# Fitting a minibinder to dUMP-forming dCTP deaminase

How does a small protein grip a surface where greasy side chains lie among negative charges? Hydrophobic groups favor burial, while carboxylates give up their water reluctantly. This site on dCTP deaminase (dUMP-forming) presents both, and a 90-residue minibinder faces it mainly with beta strands.

Target sequence: MILSDQDILARLADGDLAIEPLEDVDLQVQPASVDVRLGRRFLEFERANVPCIHPNREDEVDEYVTETVVEDGDEFILHPGDFVLGTTKERVEVPRDLVAQVEGRSSLGRLAVVVHATAGFIDPGFNGRVTLELSNLGKVPVALTPEMRISQLVFTELTSPADRPYGDERGSKYQDQDGPQASRIRGDREFGGTQ

Starting binder: GNKMSKEMIEVVLRALKKFAKGKEYKMKENNDAVISRDKDFVILVEKKGDNLYVKVFDLETGEKYEYKISAELPLEEIEEELEEIFDKFR

Predicted structure:
Amino acid sequence: MILSDQDILARLADGDLAIEPLEDVDLQVQPASVDVRLGRRFLEFERANVPCIHPNREDEVDEYVTETVVEDGDEFILHPGDFVLGTTKERVEVPRDLVAQVEGRSSLGRLAVVVHATAGFIDPGFNGRVTLELSNLGKVPVALTPEMRISQLVFTELTSPADRPYGDERGSKYQDQDGPQASRIRGDREFGGTQ
Amino acid sequence: GNKMSKEMIEVVLRALKKFAKGKEYKMKENNDAVISRDKDFVILVEKKGDNLYVKVFDLETGEKYEYKISAELPLEEIEEELEEIFDKFR
Repeated sequence: MILSDQDILARLADGDLAIEPLEDVDLQVQPASVDVRLGRRFLEFERANVPCIHPNREDEVDEYVTETVVEDGDEFILHPGDFVLGTTKERVEVPRDLVAQVEGRSSLGRLAVVVHATAGFIDPGFNGRVTLELSNLGKVPVALTPEMRISQLVFTELTSPADRPYGDERGSKYQDQDGPQASRIRGDREFGGTQ
Repeated sequence: GNKMSKEMIEVVLRALKKFAKGKEYKMKENNDAVISRDKDFVILVEKKGDNLYVKVFDLETGEKYEYKISAELPLEEIEEELEEIFDKFR
């Protein structure tokens, strides 16, 4: 079942669900979700002399990826056709009995800004800043301001707590994430990893 | 700004503890809010500008109650106001 605002507040008081900082609880806790704010660090993909990304090769990730940190009072300009990785300002800890989903905000969707490329699932046991997969599907650049409410998190109860939650004992790729990270698909078993 | 001083947080916690006497309860603090719950209620106390906003959620009925207290009052008066509000839910 999807958690309502009172359910979210109750779980925050329990301490097993954490969203930090939550600087404006009344604003950010919505009827069935939590609005989360945009962080300051972005990971941009440059079109260097790399004609193709080969998921099964170790090479070139650093050669076509650049981190940008947006300073106070500045904006990140998301151009048409851009795809960048960002994170939430907030760190999120998801307990074993919940799953979280990243959802867009209607206001940004109307500006043709998408905040996740896939379903946006955040596994039970995850702890870290949440990755945002930011795209501009429109024809006009959109200025993104750090700390703006960029996305919302929806929390759903599992029928039973996860036996093997996201974390170090599973070799989980993005646990304790503090800034955006490029794909670690090479950690998948089909590419020689342990996932 | 919106941040509660340490002394104001202590006042809020003291009022919540008196309300929770004889109950199991949990509390979460952050920069500008205190969130408390027991089996019956969730209580959010949040400072916004010159005011404390108090929300009480009745977990059985789903009803919500809202109150406002001037954060510029002496701390002793704020504690009395909080206690009066919470006494409505005993």

The target's L9, L12 and V25 supply much of the hydrophobic surface, and its D14, E20, E23, D24 and D26 supply the charge. All structures and binding outcomes here are computed, and none is measured. Each variant is made from the template, the best design so far, and compared with it. Replacements are always in the binder.

## K to L at position 28

Problem: What happens when K becomes L at position 28, in the first strand?

Solution: The variant is less likely to bind, by the model. K28 rests against the target's L12 and forms a salt bridge with its E20. Leucine offers carbon but no charge, so the missing bridge is a plausible cause, though the variant has no reliable pose to inspect.

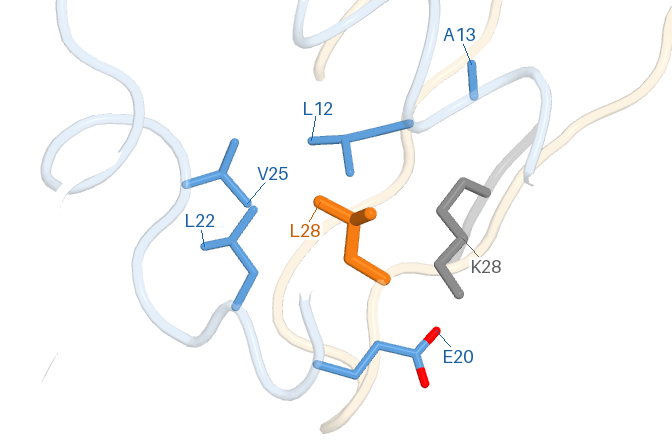
K to L at position 28, overlaid on the template's pose near target L12 and E20, with the old side chain gray, the new one orange and target residues blue. Each close-up shows one of several predicted models, with close polar atoms joined by dashes; the text counts only contacts that most of the models share.

## K to E at position 26

Problem: How does a charge reversal in the same strand, K to E at position 26, fare?

Solution: By the model, binding becomes less likely. K26 lies against the target's D14, and a glutamate there would probably repel that acid. The prediction cannot place this variant with confidence.

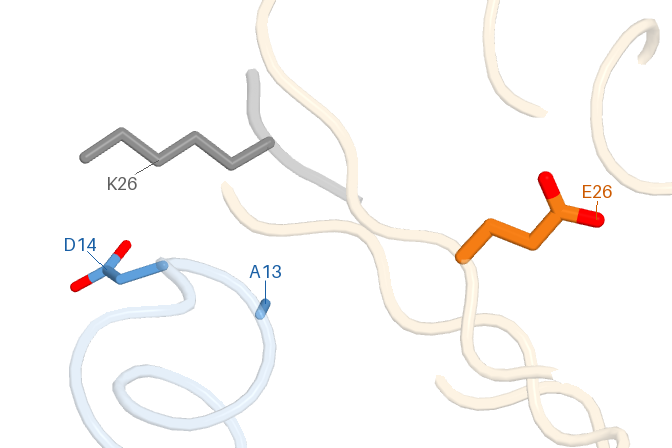
K to E at position 26, overlaid on the template's pose beside target A13 and D14.

## D to N at position 32

Problem: What does D to N at loop position 32 do?

Solution: It makes the design far more likely to bind, by the model, and this variant becomes the template. D32 sits against the target's E23, acid beside acid. N32 keeps that contact and adds a hydrogen bond to the E23 backbone. The amide probably helps by removing a repulsive charge while supplying a hydrogen bond donor. Elsewhere, a close approach of like charges between binder E46 and target D26 disappears.

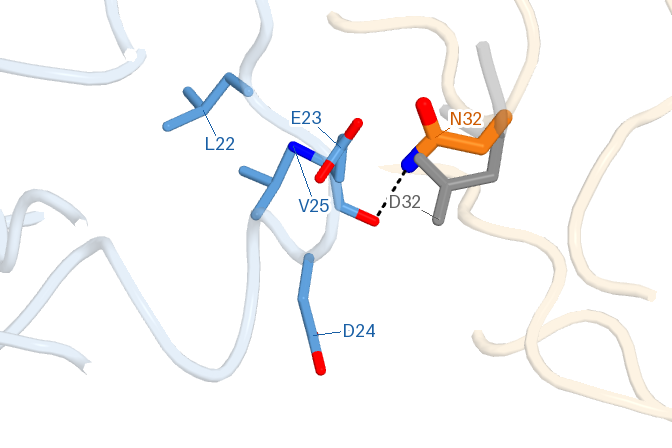
D to N at position 32, with target L22, E23, D24 and V25.

## K to N at position 48

Problem: What follows from K to N at position 48, in the third strand?

Solution: The model rates this variant less likely to bind. K48 forms salt bridges with the target's D24 and D26, whereas the shorter, neutral N48 only grazes D24. Reach and positive charge both seem useful here.

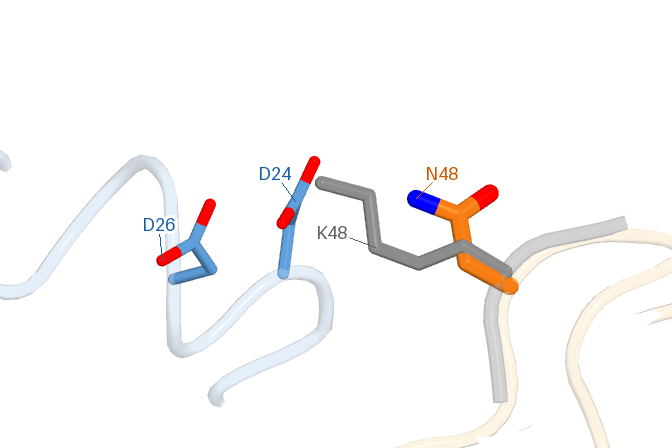
K to N at position 48, with target D24 and D26.

## F to Y at position 57 and G to N at position 62

Problem: How do F to Y at position 57 and G to N at position 62, in the fourth and fifth strands, work together?

Solution: With both, binding is more likely by the model, and both enter the template. Y57 covers the target's Q6 and L9 just as F57 does. G62 has no lasting target contact, but N62 hydrogen bonds to the target's Q6. That bond may explain the gain, although neither replacement is tested alone.

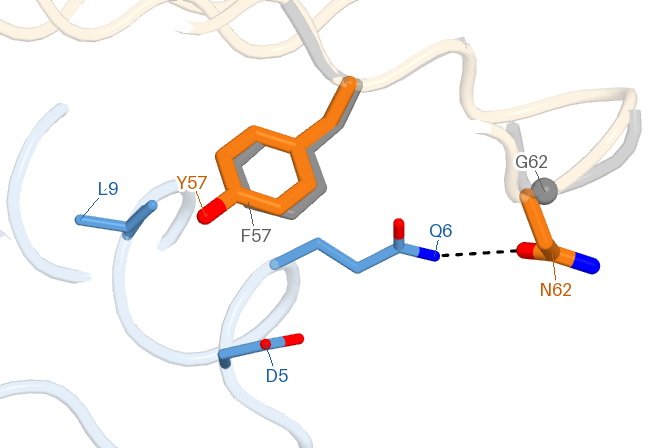
F to Y at position 57 and G to N at position 62, with target D5, Q6 and L9.

## N to M at position 30

Problem: What comes of N to M at position 30, in the first strand?

Solution: The modelled likelihood of binding falls. M30 settles against the target's L22, which N30 only brushes. However, binder K28 and R37 lose contact with target A13, and binder E46 stops packing against target D24. These losses may outweigh the local gain.

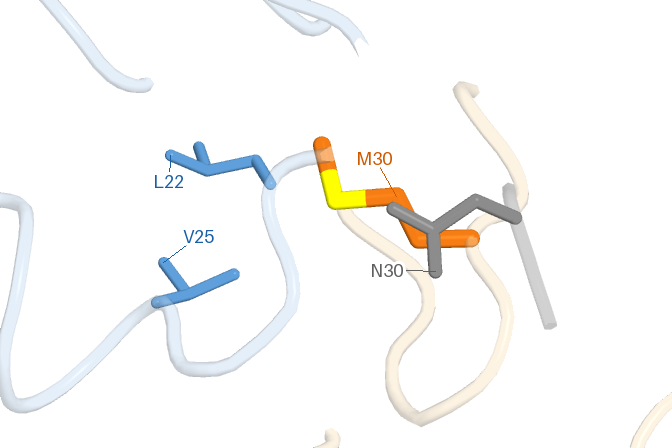
N to M at position 30, with target L22 and V25.

## I to W at position 35

Problem: How does the interface respond to I to W at position 35, in the second strand?

Solution: This variant is far less likely to bind, according to the model. I35 nestles among the target's L9, L12 and A13. Tryptophan is also hydrophobic but is probably too bulky for that space, and no dependable pose emerges.

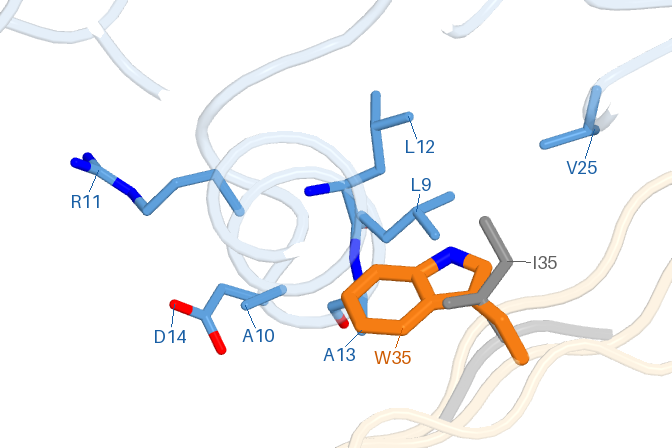
I to W at position 35, overlaid on the template's pose near target L9, L12 and A13.

## R to H at position 37

Problem: Further along that strand, what is the effect of R to H at position 37?

Solution: The model finds the variant more likely to bind, so H37 joins the template. R37 touches the target's A10 and A13 and forms a salt bridge with its D14. H37 keeps the A10 contact and hydrogen bonds to both the A10 backbone and D14. A compact ring making two such bonds may suit this helix better than a long, flexible cation.

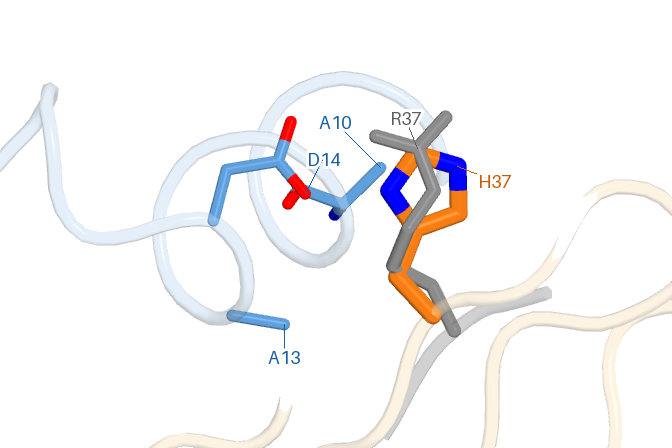
R to H at position 37, with target A10, A13 and D14.

## N to Y at position 32 and L to Q at position 44

Problem: What if N to Y at position 32 accompanies L to Q at position 44, in the third strand?

Solution: Binding is far less likely by the model, which finds no convincing pose. In the template, N32 bonds to the backbone of target E23, and L44 leans on target V25. Tyrosine may forfeit the bond, and polar glutamine may suit valine poorly, but their effects cannot be separated.

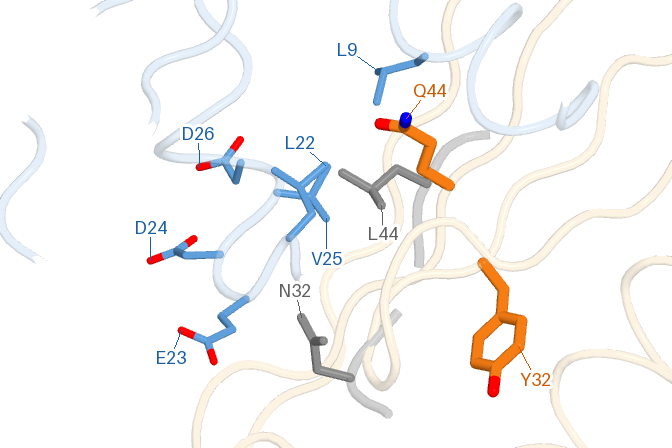
N to Y at position 32 and L to Q at position 44, overlaid on the template's pose near target E23 and V25.

## E to K at position 72

Problem: Where does E to K at loop position 72 leave the design?

Solution: It is about as likely to bind as before, by the model, and the template stays. Neither side chain has a steady target contact, which suggests that positive charge does little without a nearby partner.

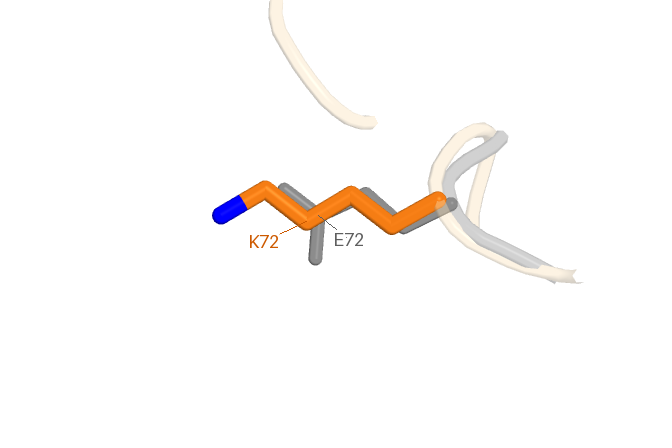
E to K at position 72, with no target residue close enough to draw.

## N to W at position 30 and H to N at position 37

Problem: What results from combining N to W at position 30 with H to N at position 37?

Solution: The predicted chance of binding hardly moves, and neither replacement is kept. Where N30 only skims the target's L22, W30 lies against target L12, L22 and V25 and hydrogen bonds to its E20 and I19 backbone. N37 retains the bond to target D14 but lets go of A10. Binder K28 and I35 also lose target L12, and binder L59 loses target Q6. Gains and losses may cancel.

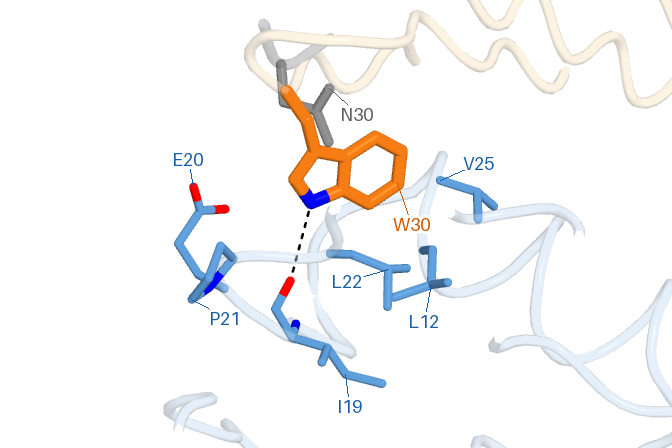
N to W at position 30, with target L12, I19, E20, L22 and V25.

## F to H at position 41

Problem: How does F to H at position 41, in the third strand, compare with the template?

Solution: The model sees the two as about equally likely to bind, so F41 remains. Neither ring steadily engages the target, and a lost contact between binder L59 and target Q6 appears to cost little.

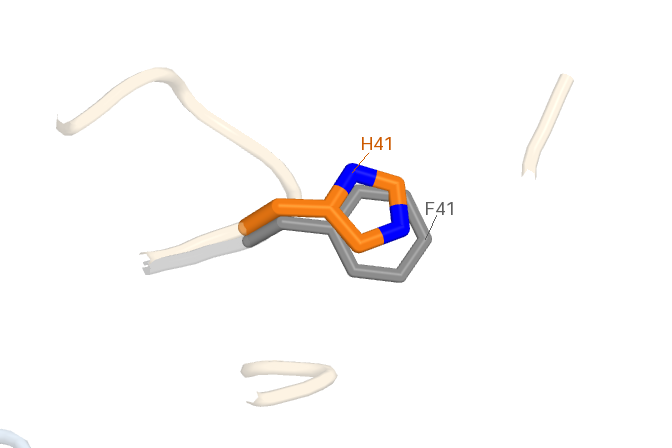
F to H at position 41, with no target residue within drawing range.

## L to K at position 44 and K to Y at position 48

Problem: What do L to K at position 44 and K to Y at position 48 do as a pair?

Solution: They leave the design far less likely to bind, by the model, and its placement is uncertain. The pair puts a charge where L44 meets target V25 and removes the charge that bridges target D24 and D26. Either replacement, or both, could be responsible.

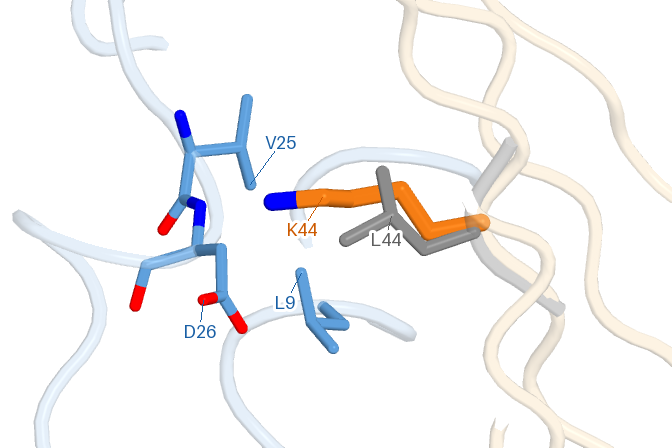
L to K at position 44, overlaid on the template's pose near target L9, V25 and D26.

## S to F at position 36

Problem: What happens with S to F at position 36, in the second strand?

Solution: Modelled binding is about as likely as before, and S36 stays. Both side chains make only glancing contact with the target's A13. Neighbors along a strand point to opposite faces, so this one probably points away. Binder L44 gains contact with target D26, while binder K28 loses target L12.

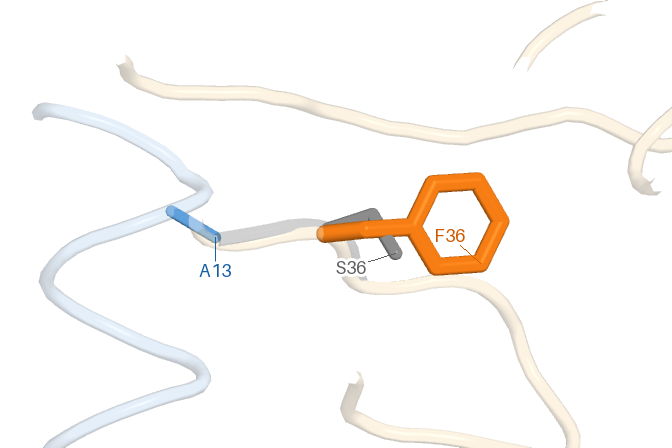
S to F at position 36, with target A13.

## K to Y at position 55

Problem: How does K to Y at position 55, in the fourth strand, turn out?

Solution: By the model, the variant is far less likely to bind. K55 forms a salt bridge with the target's D26, which neutral tyrosine cannot reproduce. The ring's bulk may also matter, but there is no trustworthy pose to check.

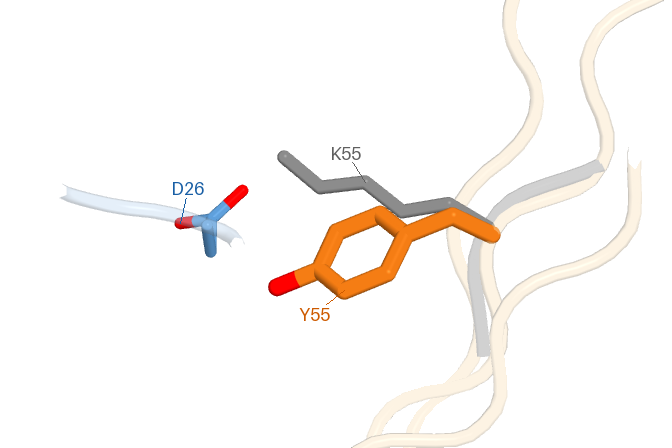
K to Y at position 55, overlaid on the template's pose beside target D26.

## H to Y at position 37

Problem: What does exchanging rings, H to Y at position 37, bring?

Solution: The model judges binding far less likely. Y37 still touches the target's A10 but lacks histidine's hydrogen bonds to the A10 backbone and D14. Well-placed polar atoms seem to matter more here than a ring alone.

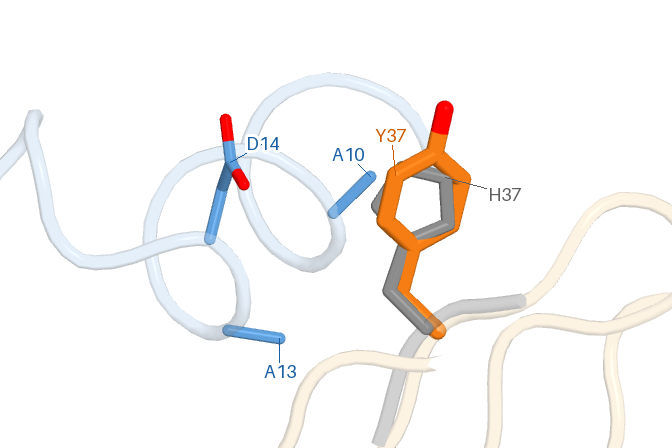
H to Y at position 37, with target A10, A13 and D14.

## The resulting design

The best design carries D to N at position 32, R to H at position 37, F to Y at position 57 and G to N at position 62. By the model, it is far more likely to bind than the start, and its interface is predicted with confidence.

Final binder: GNKMSKEMIEVVLRALKKFAKGKEYKMKENNNAVISHDKDFVILVEKKGDNLYVKVYDLETNEKYEYKISAELPLEEIEEELEEIFDKFR

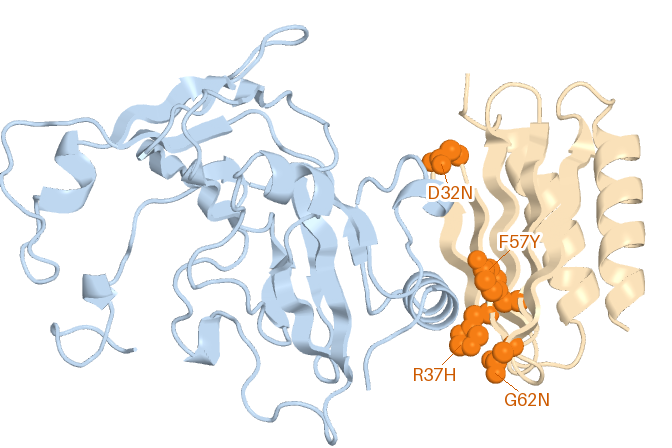
The final complex, with the target pale blue, the binder pale orange and side chains that differ from the start as orange spheres.

## What this target wants

The predictions favor a hydrophobic center of moderate-sized side chains, with binder I35, V42 and L44 covering the target's L9, A10, L12, A13 and V25. Beside them, binder Y57 and N62, favored as a pair, offer a ring and an amide to target Q6.

Around that center, they favor lysines at binder positions 26, 28, 48 and 55, facing the target's D14, E20, D24 and D26. They also favor compact hydrogen bonding groups, with N32 at the backbone of target E23 and H37 at target A10 and D14.

The predictions argue against acids at positions 26 and 32, stripping the charge from those lysines, tryptophan at 35 and tyrosine at 37. Polar residues at 44 are suspect, though tested only alongside other replacements. Added contacts, as at position 30, need to be weighed against those lost elsewhere.